# Nanobody design review: a Roadblock/LAMTOR2 domain-containing protein from Thermaceae

Target sequence: MAYLTGLSALGVDQAVFTGMDGLVIEALGQGPPSAEALAAELAALARRMDPLAQALGGKVLRFTLATEDREVLAVRVGEFLLGAVVHRGLNRKAVGQELSRIALRLEEAWREG

Starting nanobody, numbered sequentially along the chain: EVQLVESGGGLVQPGGSLTLSCAASGFTFSTYMMAWYRQAPGKKRELVAGVYRESIRMYMDSVKGRFTISRDNAKNSVYLQMNSLRAEDTAVYYCAAINLRSGNPRYWGQGTLVTVSS

A model of the two together, with the target as the first chain:
């Protein structure tokens, strides 16, 4: 069973689970961009925001980027990232909730056994 | 049959060093995140360090700079080098294997005791 499976029913264009090294662990859907490019760019963006996050007292926990047609929602979990790409107009609240649920599953996997 | 067998625990003085080892079998080692957890008396088990694909490493804050996790996929082994040990590091240390791709099945070793005491 994959971590990203629940996002498929919500109509996302793509999703990735990646390390902060930018390398794909799991991917769902088809591009553009490729899953590899999406993972790499999200990791780079998260790292680019680190100085601001540090000034705010932490690390980036989540961010979104929207264009005229699409939006990516990203959530950080330790040294990993989850990202989902949706068309504007899709139920992004439901997608955000599913990403949060996946993040909690990952945190439980690592924090306490 | 999956097995994780820890070794290297023992009694050590504060400021000392110890290397824990974990030998794994029964699964595809290189595709798992390998981790060390510890449990001190009366406390919850907590993540100490983890390593995935030899390039992604995680450490709890209190051990950063003192502990180093590493893995050797050819030997199906993961190691925890513990330096500058403190009394608060006293715990049973557990090796764990976590399958990140398939919704988090986790395997545990039986643990090895580390005691840091004068």
């Amino acid at each position: 069973m994959a971590y990203l499976t629940g996002l498929s029913a919500l109509g996302v264009d793509q999703a990735v689970f990646t390390g902060m090294d930018g390398l794909v662990i799991e991917a769902l859907g088809q591009g553009p961009p490729s899953a590899e490019a999406l993972a790499a760019e999200l990791a780079a963006l998260a790292r680019r925001m680190d100085p601001l996050a540090q000034a705010l007292g932490g690390k980036v926990l989540r961010f979104t980027l929207a264009t005229e047609d699409r939006e990516v929602l990203a959530v950080r979990v330790g040294e990993f990232l989850l990202g989902a790409v949706v068309h504007r107009g899709l139920n992004r609240k439901a997608v955000g909730q599913e990403l949060s649920r996946i993040a909690l599953r990952l945190e439980e996997a690592w924090r306490e056994g | 049959e999956v097995q994780l067998v820890e070794s290297g625990g023992g009694l050590v003085q504060p400021g000392g060093s110890l290397t824990l080892s974990c030998a794994a079998s029964g699964f595809t080692f290189s595709t798992y995140m390998m981790a060390w957890y510890r449990q001190a008396p009366g406390k919850k088990r907590e993540l100490v360090a983890g390593v995935y694909r030899e390039s992604i490493r995680m450490y709890m804050d209190s051990v950063k700079g003192r502990f180093t996790i590493s893995r050797d996929n050819a030997k199906n082994s993961v190691y925890l080098q513990m330096n500058s040990l403190r009394a608060e590091d006293t715990a049973v240390y557990y090796c764990a294997a976590i399958n990140l791709r398939s919704g988090n099945p986790r395997y545990w070793g039986q643990g090895t005791l580390v005691t840091v005491s004068s």

All structures and binding effects described here came from computation rather than measurement.

## Mutant 1

The binder carrying R to F at position 101 was predicted to bind far worse than the starting design. In CDR3, R101 had hydrogen-bonded to the backbone of target I25, which a phenylalanine side chain cannot do. The mutant could not be placed reliably on the target, so it remained unclear whether that bond explained the loss.

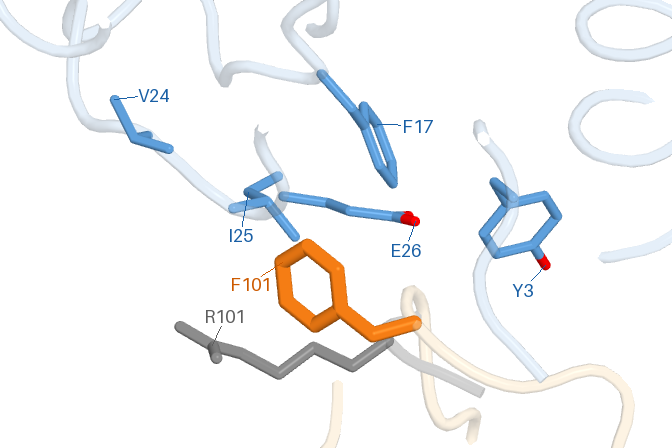
R (gray) to F (orange) at position 101, overlaid on the earlier pose, with target residues including I25 and E26 in blue. Only one of the repeated predictions is pictured each time, with dashes for its possible hydrogen bonds; the description keeps to bonds found in a majority of the models.

## Mutant 2

G to P at position 103 was a predicted improvement and was carried forward. This CDR3 residue traded a backbone hydrogen bond with target M1 for packing against target Y3. Elsewhere, binder Y37 gained contact with target G113, while binder R106 lost its hydrogen bond to the backbone of target E112. The proline ring may have both suited the aromatic Y3 and stiffened the loop.

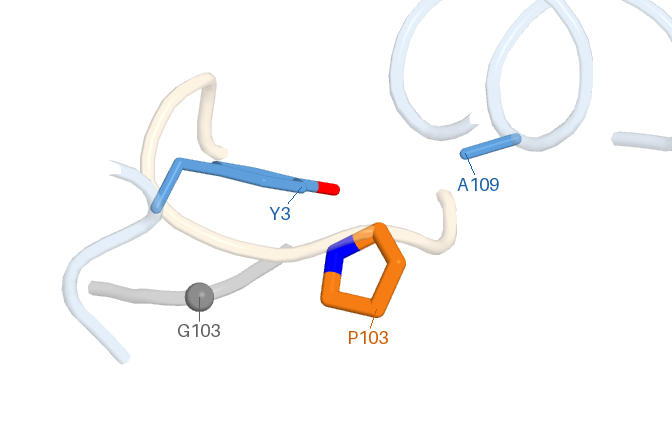
G to P at position 103 near target Y3 and A109, with the old binder overlaid on the new pose.

## Mutant 3

For E to T at position 54, the predicted outcome was a large loss of affinity. E54, in CDR2, had made no lasting contact with the target, and the mutant had no dependable binding mode. The contacts did not explain the result.

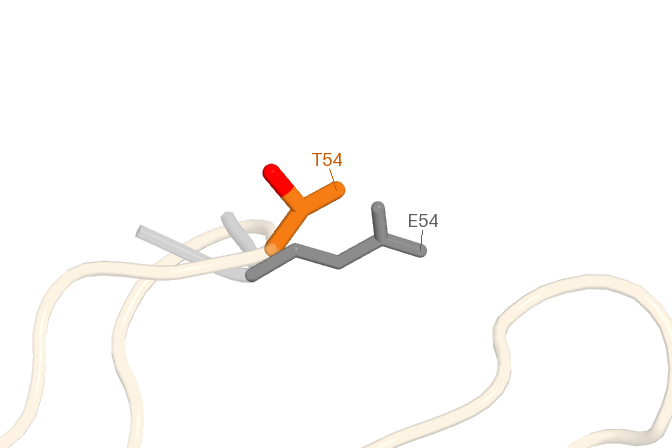
E to T at position 54, overlaid on the earlier pose, with no target residue close enough to draw.

## Mutant 4

In silico, I to R at position 56 lowered affinity sharply. I56, in CDR2, had rested against target G19, D21, E79 and F80, whereas the arginine's placement was uncertain. Despite the two acidic neighbours, this spot probably suited a compact hydrophobic side chain better than a long, charged one.

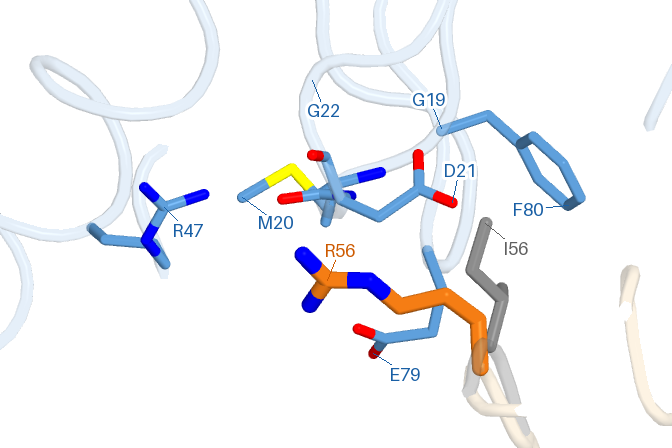
I to R at position 56, overlaid on the earlier pose near target G19, D21, E79 and F80.

## Mutant 5

In terms of predicted binding, I to H at position 98 was a long step backward from the best design so far. I98, in CDR3, had only grazed target W110, and no convincing complex emerged with histidine. A polar ring may have fitted poorly at the base of the loop.

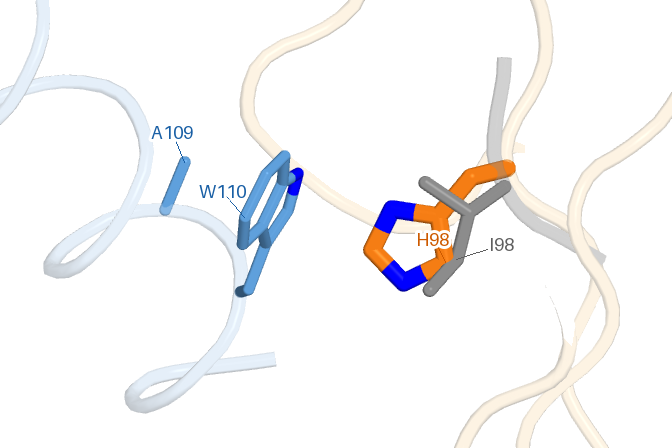
I to H at position 98, overlaid on the earlier pose near target A109 and W110.

## Mutant 6

With R to F at position 53, the modelled interface was likely far worse than that of the best design so far. R53, in CDR2, had formed a salt bridge with target D21 and met target L23 through packing and a hydrogen bond to its backbone. The mutant's contacts were unresolved, but phenylalanine could supply neither polar interaction, a plausible reason for the loss.

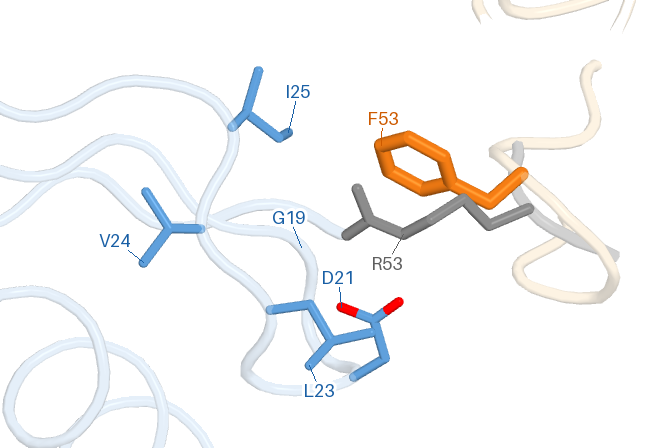
R to F at position 53, overlaid on the earlier pose near target D21 and L23.

## Mutant 7

The binder carrying R to Y at position 53, I to E at position 56 and P to Y at position 103 fell far below the best design so far in predicted binding. It had no trustworthy pose. The substitutions removed the charge paired with target D21, put an acid where isoleucine had met target D21 and E79, and replaced the proline beside target Y3. Charge repulsion was plausible, but no single substitution could be blamed.

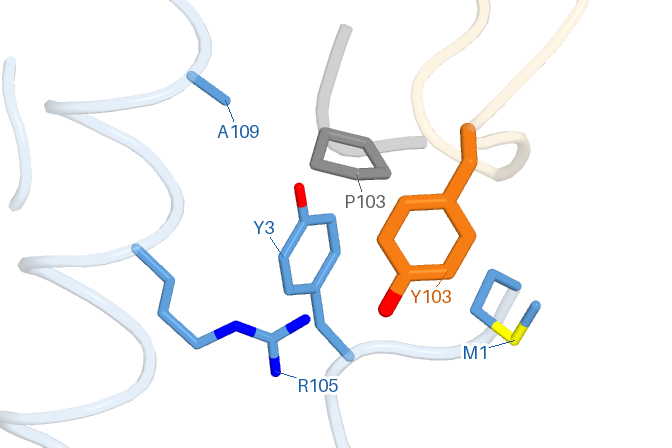
P to Y at position 103, overlaid on the earlier pose near target M1, Y3, R105 and A109.

## Mutant 8

S to R at position 55 was a major predicted setback. S55, in CDR2, had made only glancing contact with target D21. Arginine might have paired with that acid, but no reliable complex was found, perhaps because the loop could not accommodate its bulk.

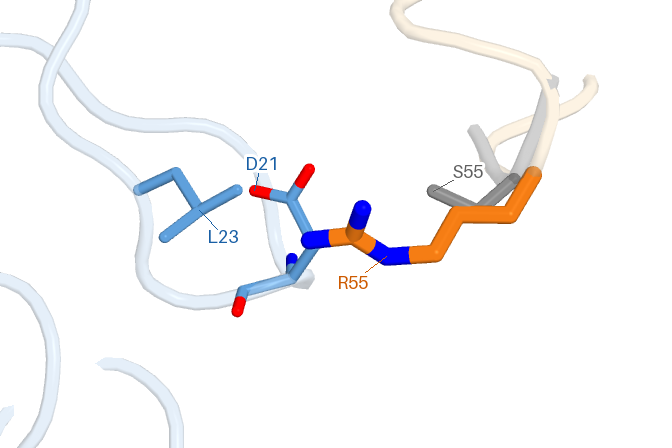
S to R at position 55, overlaid on the earlier pose near target D21 and L23.

## Mutant 9

For R to F at position 101, now alongside binder P103, the predicted outcome was essentially unchanged affinity, and R101 was retained. Where arginine had leaned on target E26, F101 lay against target M1, A2, Y3, F17, I25 and E26 and made a backbone hydrogen bond with M1.

Binder I98 gained packing with target W110, and binder L100 gained a backbone hydrogen bond to target Y3. However, binder Y37, R53 and L100 lost packing with target G113, L23 and I25, respectively, so gains and losses may have cancelled. The contrast with mutant 1 suggested that this substitution's effect depended on the surrounding loop.

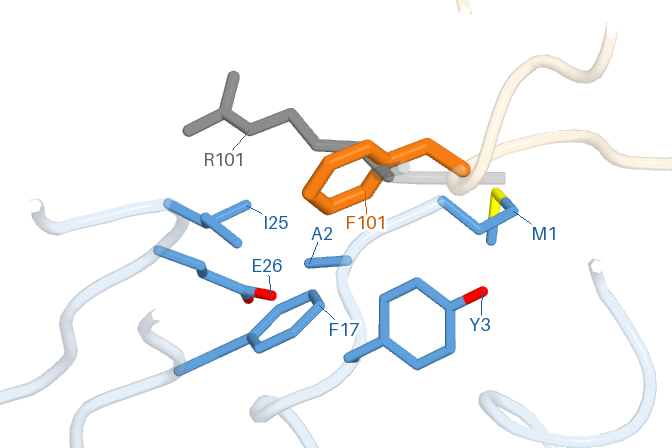
R to F at position 101, with target M1, A2, Y3, F17, I25 and E26.

## Mutant 10

In silico, combining Y to I at position 52, R to S at position 101 and P to M at position 105 lowered affinity greatly. In CDR2, I52 kept the tyrosine's contact with target F80 but not with I25. In CDR3, S101 only brushed target E26 and its surroundings, and M105 lost the proline's contact with target G113. Binder I56 and L100 also stopped packing against target F80. Thinner packing overall probably mattered, although the individual effects were not separated.

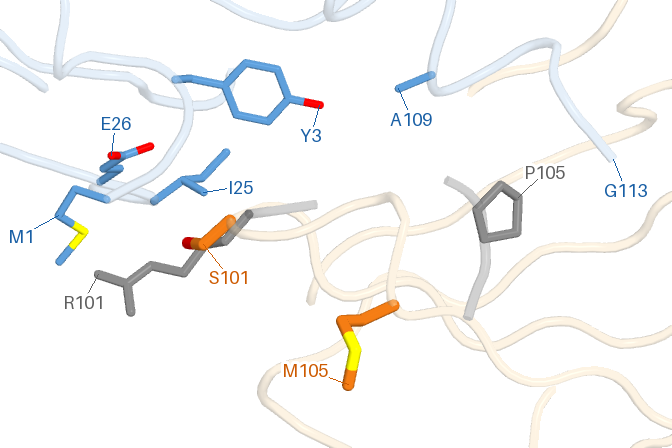
R to S at position 101 and P to M at position 105, with target residues including I25, E26 and G113.

## Mutant 11

In terms of predicted binding, N to D at position 99 improved on the best design so far and was kept. Neither side chain at this CDR3 position made steady contact with the target. Binder framework residue L47, however, gained packing and a backbone hydrogen bond with target R111. The benefit appeared indirect, possibly arising from loop shape or charge.

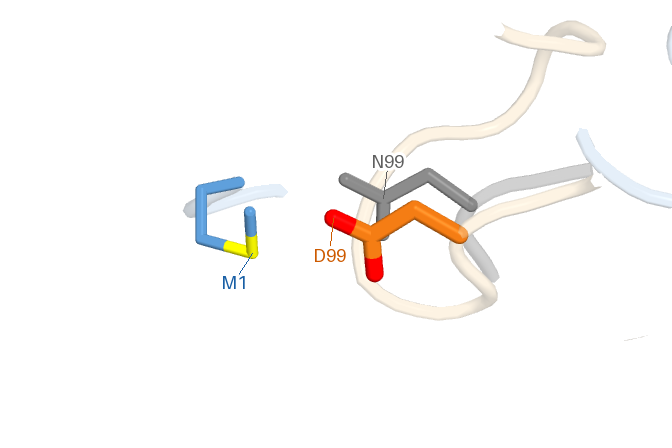
N to D at position 99, with target M1.

## Mutant 12

With E to S at position 54, R to K at position 57 and N to G at position 104, the modelled interface was likely better than that of the best design so far. All three were carried forward.

In CDR2, position 54 still had no steady contact and position 57 still only skimmed target E79. In CDR3, the faint contacts of position 104 shifted from target A109 and G113 to A109 and W110. Binder I98 gained packing against target W110, while binder R53 lost its hydrogen bond to the backbone of target L23. A closer fit around W110 may have helped, but no substitution could be credited alone.

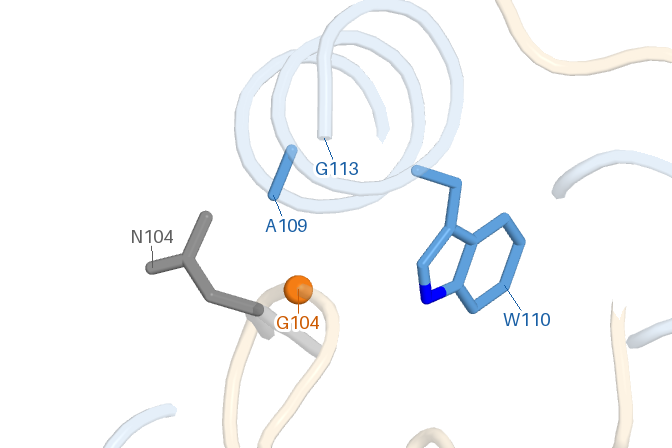
N to G at position 104, with target A109, W110 and G113.

## Mutant 13

The binder carrying L to V at position 100, R to I at position 101 and P to D at position 103 was predicted to bind much more weakly than the best design so far. In CDR3, the shorter V100 still reached target I25 and W110 but lost contact with F80 and the backbone hydrogen bond to Y3. Binder I101 gave up the arginine's salt bridge with target E26, and binder L47 and M58 lost packing against target W110. Binder D103 turned a light contact with target R105 into a salt bridge, apparently too little to compensate.

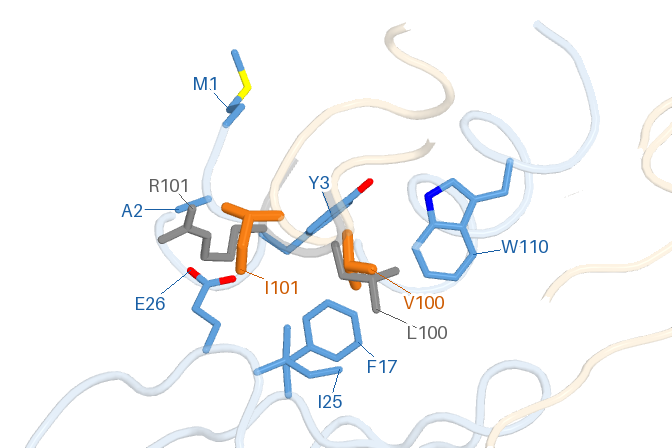
L to V at position 100 and R to I at position 101, with target residues including Y3, I25, E26 and W110.

## Mutant 14

S to T at position 55 was predicted to be roughly neutral and was not kept. Neither residue engaged the target consistently. Together with mutant 8, this suggested that the position tolerated small polar side chains better than a long, charged one.

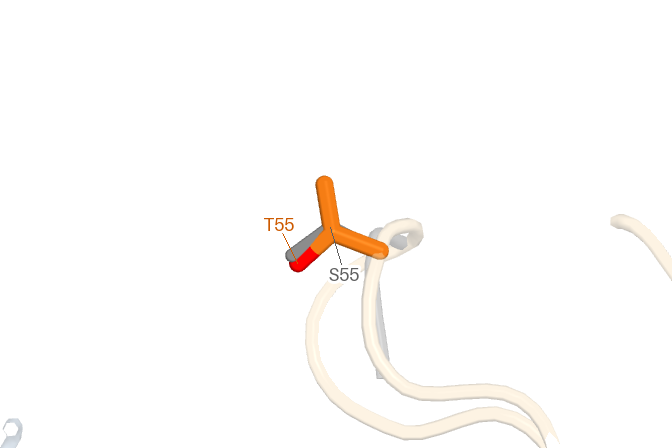
S to T at position 55, with no target residue close enough to draw.

## Mutant 15

For R to W at position 101, the predicted outcome was a steep loss of affinity. R101 had packed against target E26 and formed a salt bridge with it, while the mutant could not be positioned with confidence. Lost charge and added bulk may both have contributed, although mutant 9 showed that an aromatic ring was sometimes tolerated.

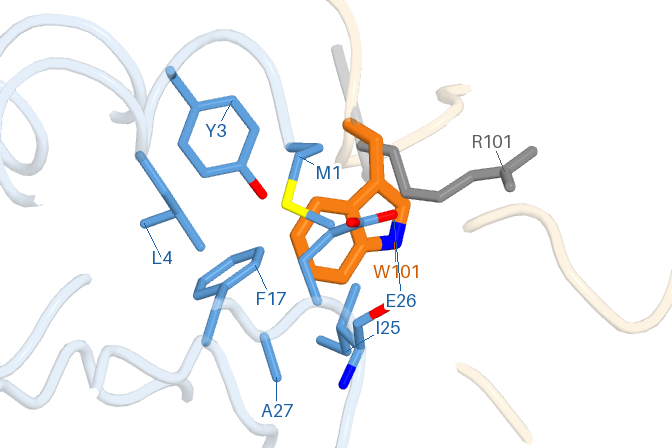
R to W at position 101, overlaid on the earlier pose near target Y3, F17, I25 and E26.

## Mutant 16

In silico, S to V at position 102 left affinity about the same, and serine was retained. In CDR3, S102 had lightly touched target Y3, whereas V102 packed against target M1. The new hydrophobic contact brought no evident benefit.

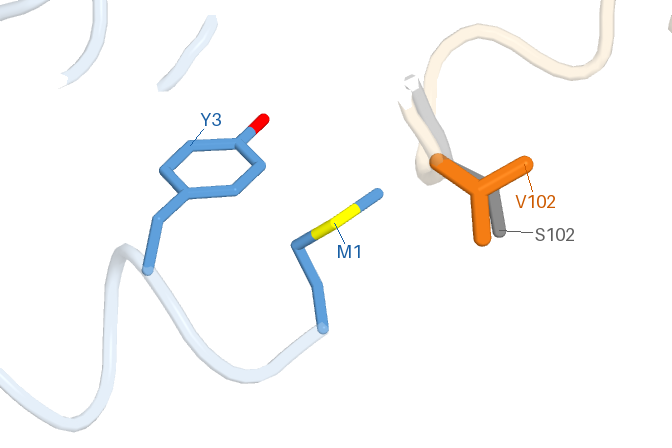
S to V at position 102, with target M1 and Y3.

## The best design and what the target favored

The best design overall was mutant 12: EVQLVESGGGLVQPGGSLTLSCAASGFTFSTYMMAWYRQAPGKKRELVAGVYRSSIKMYMDSVKGRFTISRDNAKNSVYLQMNSLRAEDTAVYYCAAIDLRSPGPRYWGQGTLVTVSS

It combined S54, K57, D99, P103 and G104. Its interface was modelled with confidence, and it was predicted to bind far better than the starting design.

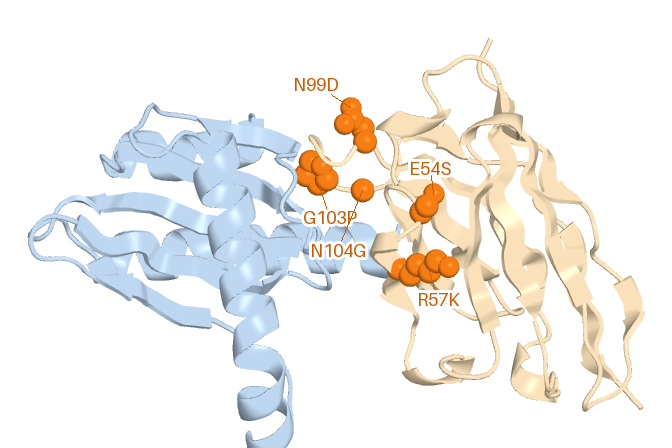
The final complex, with the target pale blue, the binder pale orange and side chains that differ from the start as orange spheres.

The predictions favored hydrophobic and aromatic coverage of target I25, F80 and W110. Binder M33, Y37, L47, M58 and I98 surrounded W110, Y52 and I56 covered F80, and L100 was long enough to reach all three. They also favored arginines at binder positions 53 and 101, paired with target D21 and E26, although phenylalanine matched R101 in one setting.

Predicted gains came from positions with little direct contact in the final complex, notably proline at 103 and aspartate at 99. The predictions argued against charge at binder position 56, arginine at 55, histidine at 98, threonine at 54, aromatics at 53, tryptophan at 101, and combinations that thinned the hydrophobic packing.